Reshaping a nanobody against a bacterial ABM domain protein

The surface this nanobody covers on its target, a bacterial ABM domain-containing protein, combines β-strands with neighbouring helices. It offers hydrophobic side chains, backbone groups available for hydrogen bonding, and a few charges. All structures and outcomes here are computed, so each change in binding is a prediction, not a measurement.

Target sequence: MYGLIGRMLSVDGQRDALLDLLLEGTGEMPGCVSYIVARDPKDPNGIWITEVWETQAHHMASLKLPAVQTTIAKARPIIAGFAERFETEPVLRS

Starting nanobody: DVQLQASGGGSVQAGGSLRLSCVASQNISSIISMGWYRQVPGSQRERVALIINDRITIAGSVEGRFTISRDNAKNSIYLQMNNLKPEDSAVYYCRAFNWLDYWGQGTQVTVSS

Structure prediction before any mutation:
Amino acid sequence: MYGLIGRMLSVDGQRDALLDLLLEGTGEMPGCVSYIVARDPKDPNGIWITEVWETQAHHMASLKLPAVQTTIAKARPIIAGFAERFETEPVLRS
Amino acid sequence: DVQLQASGGGSVQAGGSLRLSCVASQNISSIISMGWYRQVPGSQRERVALIINDRITIAGSVEGRFTISRDNAKNSIYLQMNNLKPEDSAVYYCRAFNWLDYWGQGTQVTVSS
């Protein structure tokens, strides 16, 4: 299992637009076990993204998917920052 | 895969200047974020300066002293560090983010009083 926990910042007033783009482009990704986007309740521009993948290779391959590429292109102008980013080894309930 | 090569570190007296360079192995115009972080032993890396698209963010501790710039033709970013202080002594790392995270090997900056 390969996990990512990251925090992204939107341009002022664009957080919900960025959330919508992220949810739109990540619906069907091979090897994705979980993909959760969340508002940071203490920062109106803050988004937490929690990901679980079968392997790191599946995550890397997902960046080449057409839907993901479209999402990346649309999101780029409304991203203002990348903050915390952690790699994890998720342990799932058996 | 993006490889980053940082250079330009060294020793300098307080009040001096240094210019750091970071050369990327591929076209940086398509990279979402590039910038500089620094780390002293026993501490976490701290953000110094970032370019995200065309926006620049500078850490408050170095504002007015450090400037970040980009040269797309050379696939490079630079950190101009002026009026250096002993507390600026650290290993300076170049970072690139394009949904994958890439780090350079770092370059040492030592500022003596």

Residues are numbered sequentially along each chain, without an antibody numbering scheme. At the start, the binder's CDR1 loop meets target Arg76 and Phe82, CDR2 lies against Arg76, Ala80 and Gly81, and CDR3 reaches from a hydrophobic pocket to Arg85. Each variant is made from the baseline, the best design so far, and compared with it.

The first variant puts phenylalanine in place of the binder's Trp99, which sits in CDR3 and fills the pocket lined by target Met8, Leu22, Leu63, Ile72 and Ile79. It is a better predicted binder and becomes the baseline. Phe99 keeps Met8, Leu63 and Ile72, gives up Leu22 and Ile79, and adds Phe82. Elsewhere, binder Leu100 reaches target Met60, while binder Ser30 loses a backbone hydrogen bond to Arg76. The smaller ring probably seats more comfortably while remaining large and nonpolar.

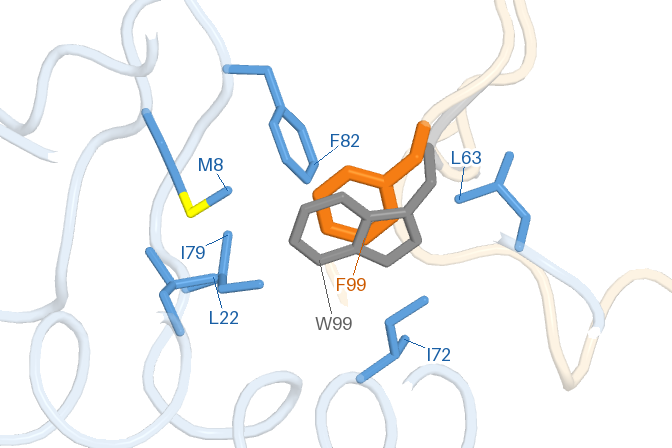
Phenylalanine (orange) in place of Trp99 (gray), with target Met8, Leu22, Leu63, Ile72, Ile79 and Phe82 in blue. In every panel, a dashed line is a polar contact in that particular model; the text goes by what most predictions agree on, which may be fewer bonds.

Next comes glycine in place of the binder's Asn98, a CDR3 residue that only grazes target Leu63. The result is a predicted gain, and Gly98 joins Phe99 in the baseline. The binder shifts, and the backbone of Gly98 hydrogen-bonds to target Arg85. Binder Ser33 now bonds to the backbone of Phe82, while framework Arg47 bonds to the backbone of Ala83 and forms a salt bridge with Glu84. Some contacts with target Arg76 and Ala80 are lost. Having no side chain, glycine may let the loop lie closer to the strand.

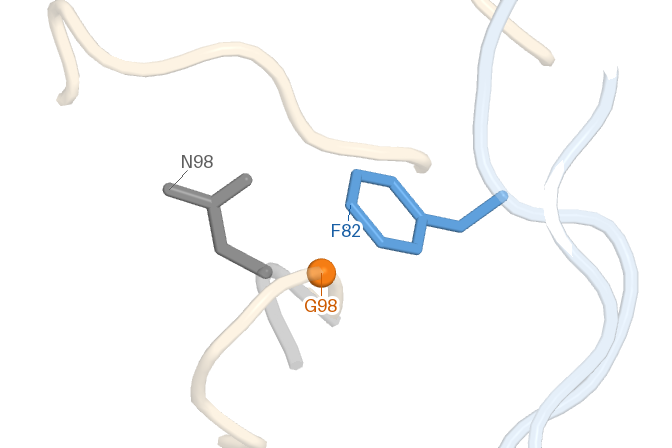
Glycine in place of Asn98 near target Phe82, with the old binder laid onto the new pose.

Serine then goes in place of the binder's Arg95, whose side chain hydrogen-bonds from CDR3 to the backbone of target Arg85. This variant ranks far lower, and the baseline stands. No reliable binding arrangement emerges, so there are no new contacts to read. Serine is presumably too short to reach the backbone that arginine holds.

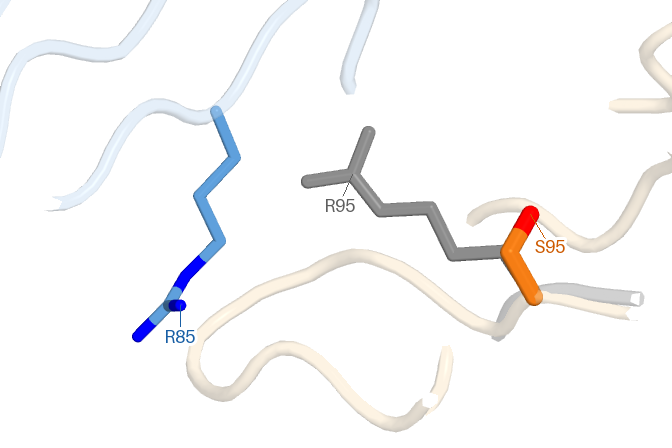
Serine in place of Arg95 near target Arg85, with the variant laid onto the earlier pose.

Two swaps arrive together: glutamine in place of the binder's Arg55 and threonine in place of its Phe99. Arg55, in CDR2, forms a salt bridge with target Asp12. Phe99 rests against Met8, Leu63, Ile72 and Phe82, and its backbone bonds to Arg85. The pair is predicted to be severely damaging and is dropped. The binder cannot be placed with confidence. Losing a charge pair and underfilling a hydrophobic pocket could both hurt, but their effects cannot be separated.

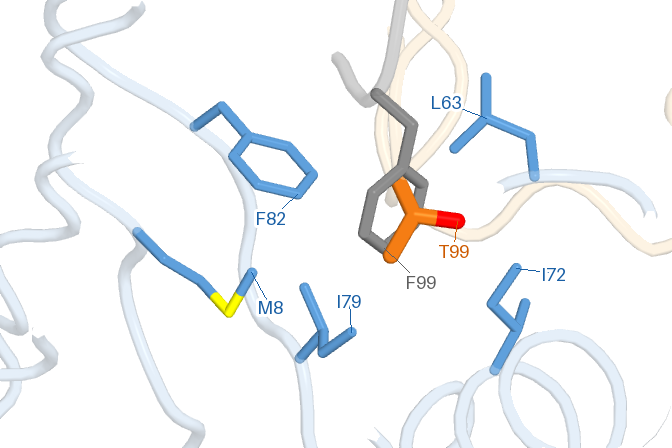
Threonine in place of Phe99, with target Met8, Leu63, Ile72, Ile79 and Phe82.

Another pair puts tyrosine in place of the binder's Ile31 and glycine in place of its Phe97. Ile31, in CDR1, touches target Arg76, Ile79 and Phe82, while Phe97, in CDR3, lies along the strand from Phe82 to Arg85. The outcome is a large predicted loss, and neither swap is kept. The modelled complex is too uncertain to interpret. Tyrosine might crowd its site and glycine removes a broad contact, but this variant alone cannot assign the blame.

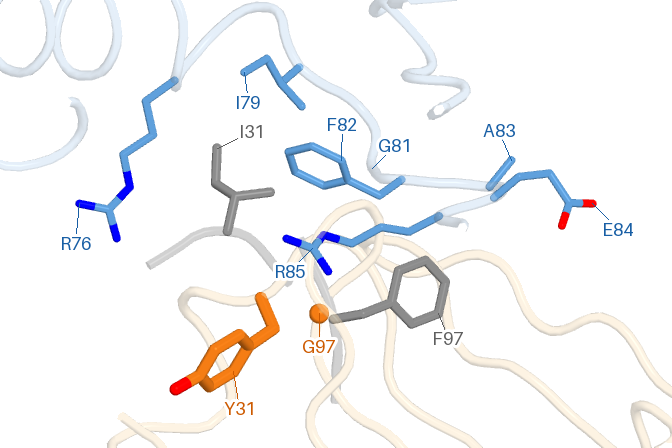
Glycine in place of Phe97 and tyrosine in place of Ile31, laid onto the earlier pose, with target Arg76, Ile79 and Gly81 through Arg85.

Valine in place of the binder's Phe97 trades the ring covering target Phe82, Ala83, Glu84 and Arg85 for a small branched group. This is a poorer predicted binder, so phenylalanine stays. Val97 just brushes Phe82 and the binder shifts, with Ser33 and Arg47 losing their bonds to the strand as CDR1 gains contacts with target Arg76 and Ile79. Hydrophobicity alone seems insufficient, and the flat ring may hold the binder in register.

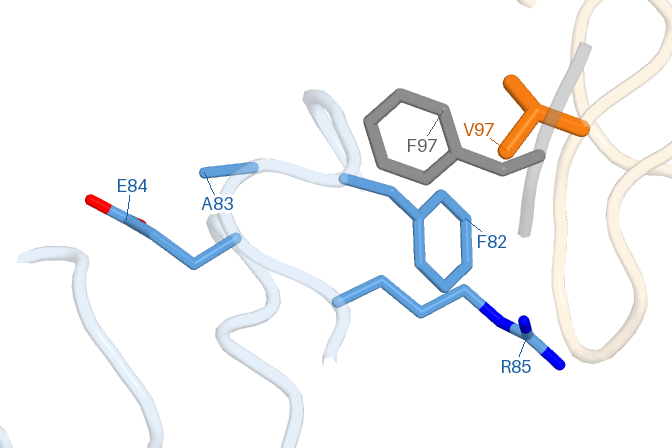
Valine in place of Phe97, with target Phe82, Ala83, Glu84 and Arg85.

In CDR1, tyrosine goes in place of the binder's Ser33, whose hydroxyl bonds to the backbone of target Phe82. The variant ranks much lower and is set aside. Tyr33 rests on Arg76, Ile79 and Phe82 in a shifted pose, and binder Asn53 gains bonds to the backbone of Arg76 and Ile79. However, binder Arg47 and Arg95 lose their hold on Ala83, Glu84 and Arg85. The bulky ring probably pushes the binder off the strand, at a cost its new contacts cannot repay.

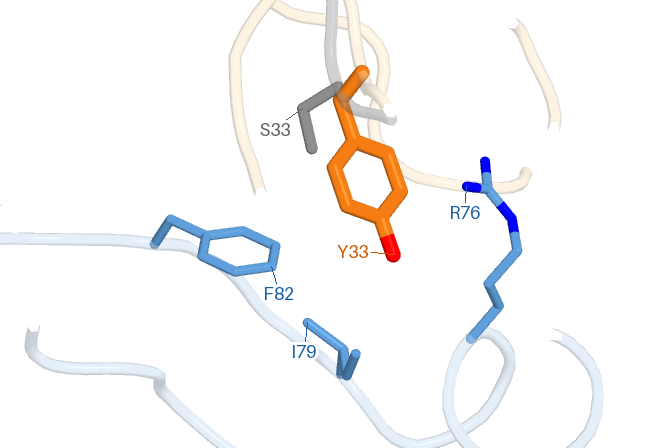
Tyrosine in place of Ser33, with target Arg76, Ile79 and Phe82 and the old binder laid onto the new pose.

The following variant has tyrosine in place of the binder's Asn53, which skims target Ala80 from CDR2, and alanine in place of its Leu100, which leans on target Leu63 from CDR3. Together they bring a predicted loss and are not retained. Tyr53 settles against Ala80 and binder Ile32 gains Ile79, but Ala100 scarcely reaches Leu63 or Arg85, and binder Phe99 also loses Leu63. Thinner coverage of that leucine is a plausible cause, though neither swap is isolated.

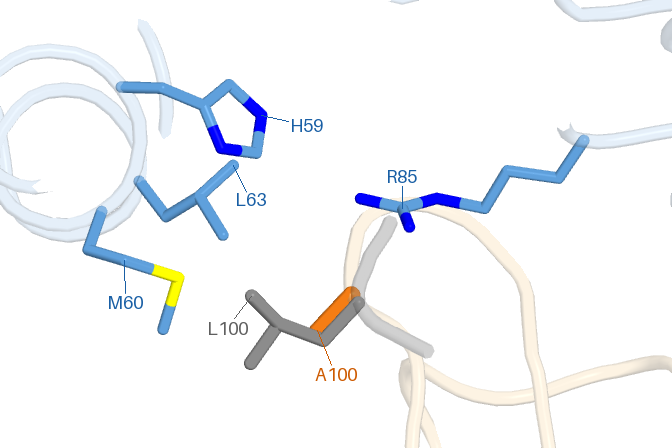
Alanine in place of Leu100, with target His59, Met60, Leu63 and Arg85.

Glycine in place of the binder's Ile31 removes the side chain lying against target Arg76, Ile79 and Phe82. The swap is predicted to be tolerated, ranking about level with the baseline, which keeps isoleucine. Gly31 makes only glancing contact with Ile79 through Phe82. Evidently a side chain can touch several residues and still add little to predicted binding.

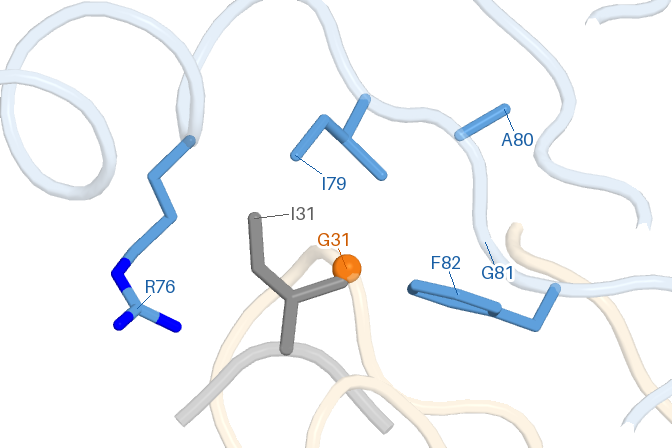
Glycine in place of Ile31, with target Arg76, Ile79, Ala80, Gly81 and Phe82.

Back in CDR3, asparagine goes in place of the binder's Asp101, which lies against target Arg85 and forms a salt bridge with it. This is a much poorer predicted binder, and aspartate remains. Asn101 still touches Arg85, but the salt bridge is gone. That is the visible difference, although one altered contact may not explain so large a drop.

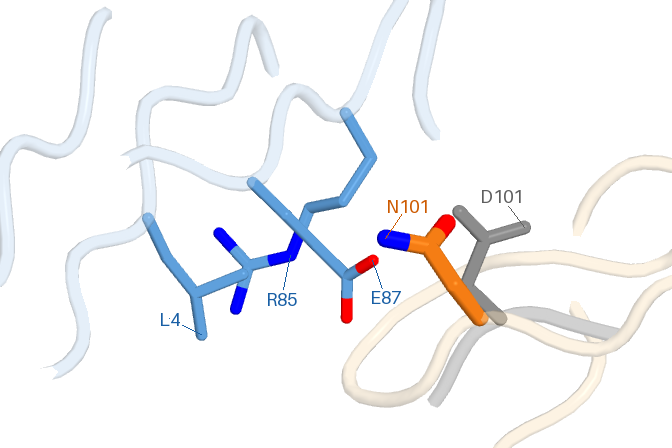
Asparagine in place of Asp101, with target Leu4, Arg85 and Glu87.

Threonine in place of the binder's Leu100 changes the side chain resting on target Leu63. It is predicted to be strongly damaging and is discarded. Thr100 touches both Met60 and Leu63, and CDR1 gains contacts with Arg76 and Ile79, yet binder Ser33 and Arg47 lose their bonds to the strand. A shorter, polar, β-branched residue may seat CDR3 differently on the helix, with effects that spread across the interface.

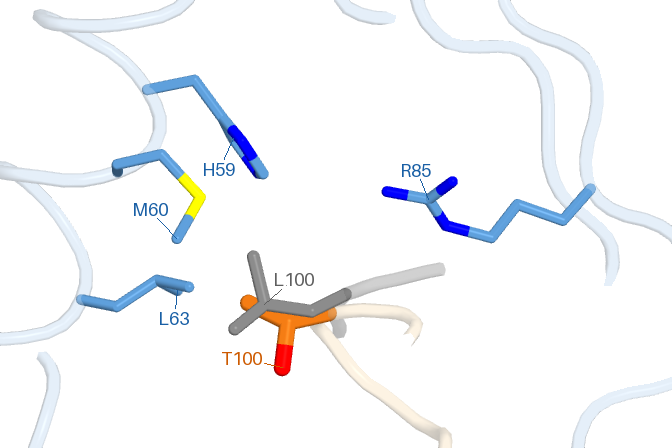
Threonine in place of Leu100, with target His59, Met60, Leu63 and Arg85.

Tyrosine in place of the binder's Arg95 is then combined with lysine in place of its Gly98. Both old residues hydrogen-bond to target Arg85, the arginine through its side chain and the glycine through its backbone. The variant ranks far below the baseline and goes no further. It yields no dependable pose. The earlier serine swap suggests that losing Arg95 could be enough, and lysine may add crowding and repulsion near Arg85, but its share is unknown.

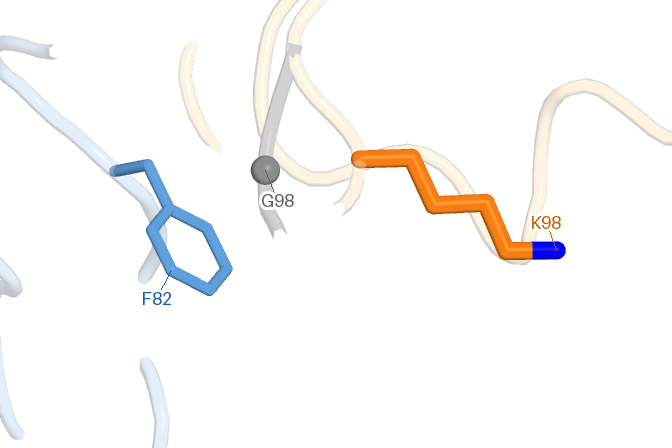
Lysine in place of Gly98 near target Phe82, with the variant laid onto the earlier pose.

Glycine in place of the binder's Phe97 now appears alone, removing the ring that spans target Phe82 through Arg85. A large predicted loss follows, and the baseline is unchanged. The binder again finds no convincing placement, probably because a central packing surface is missing. This swap is thus sufficient to explain the earlier result with Tyr31, whose own effect remains unknown.

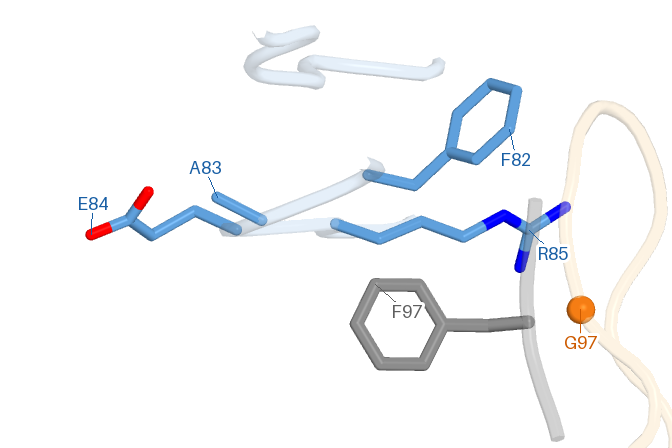
Glycine in place of Phe97, with target Phe82 through Arg85.

Tryptophan in place of the binder's Phe97 sets a larger ring over the same four strand residues. It ranks lower, so phenylalanine is retained. Trp97 contacts target Phe82 and Arg85 and hydrogen-bonds to the backbone of Phe82 and Ala83, but binder Arg47 and Arg95 lose their bonds to the strand. Taken with valine and glycine, this suggests a site sized for phenylalanine, where extra bulk displaces useful neighbours.

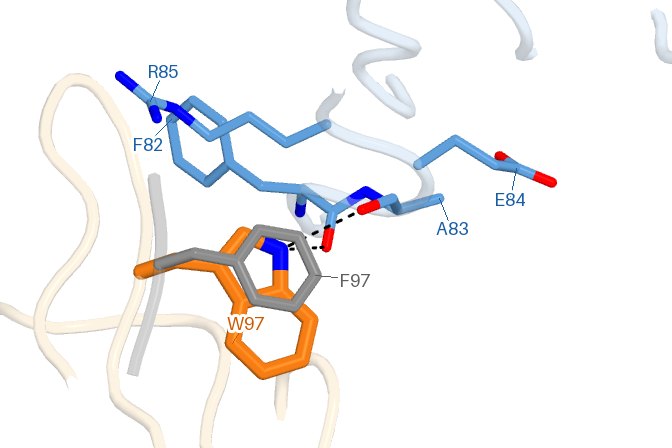
Tryptophan in place of Phe97, with target Phe82, Ala83, Glu84 and Arg85.

Another variant pairs lysine in place of the binder's Ser30, a CDR1 residue with no consistent target contact, with serine in place of its Asp101, the salt-bridge partner of target Arg85. It is predicted to be advantageous, and both swaps enter the baseline. Lys30 makes no lasting contact either, and Ser101 touches Arg85 without a salt bridge. The contacts do not explain the gain, and neither swap can be credited alone. The salt bridge is dispensable in this combination, so lost charge is probably not the whole story for asparagine.

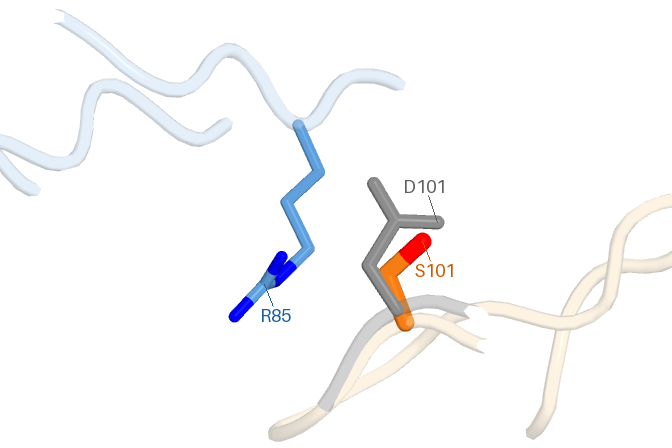
Serine in place of Asp101, with target Arg85.

Leucine in place of the binder's Ser33 replaces the hydroxyl that bonds to the backbone of target Phe82. The variant is a far poorer predicted binder, and serine stays. No trustworthy complex is obtained. Leucine cannot make that hydrogen bond and, like tyrosine, is probably too bulky for a position so close to the strand.

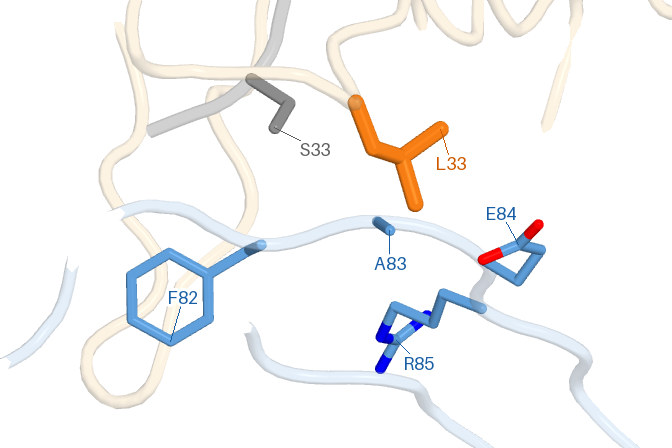
Leucine in place of Ser33, with target Phe82, Ala83, Glu84 and Arg85.

The best design overall carries Lys30, Gly98, Phe99 and Ser101. It ranks far above the starting nanobody, and its interface is predicted with confidence.

Final nanobody: DVQLQASGGGSVQAGGSLRLSCVASQNISKIISMGWYRQVPGSQRERVALIINDRITIAGSVEGRFTISRDNAKNSIYLQMNNLKPEDSAVYYCRAFGFLSYWGQGTQVTVSS

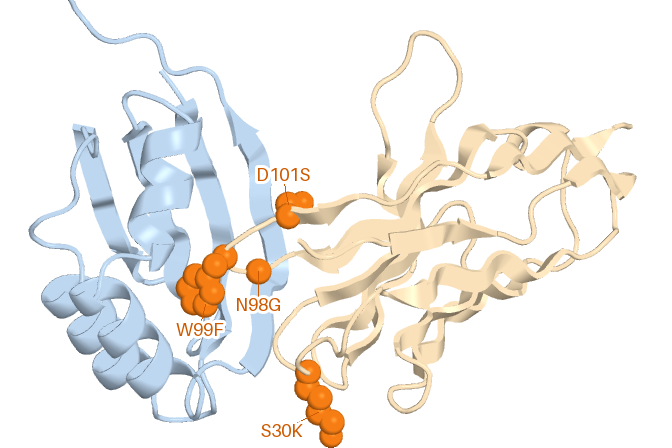
The whole final complex, with the target pale blue, the binder pale orange and side chains that differ from the start as orange spheres.

The predictions favor a binder that lies close along the target strand from Phe82 to Arg85. On the binder, that means a small hydrogen-bonding serine at 33, arginine at 47 to meet Ala83 and Glu84, arginine at 95 to reach the backbone of Arg85, phenylalanine across the strand at 97, and glycine at 98. The target's hydrophobic patch of Met8, Leu63, Ile72, Ile79 and Phe82 is best served by binder Phe99, with Leu100 beside it on Leu63. Binder Ile52 and Asn53 add contacts around target Ala80 and Gly81, though neither they nor Arg47 are varied alone. Position 31 can do without its side chain, and serine at 101 is favored only as tested, alongside Lys30.

The predictions disfavor bulk at binder position 33, loss of Arg95, smaller or larger residues at 97, threonine at 100 and asparagine at 101. Above all, they weigh against new contacts that come at the expense of the hydrogen bonds along the target's strand.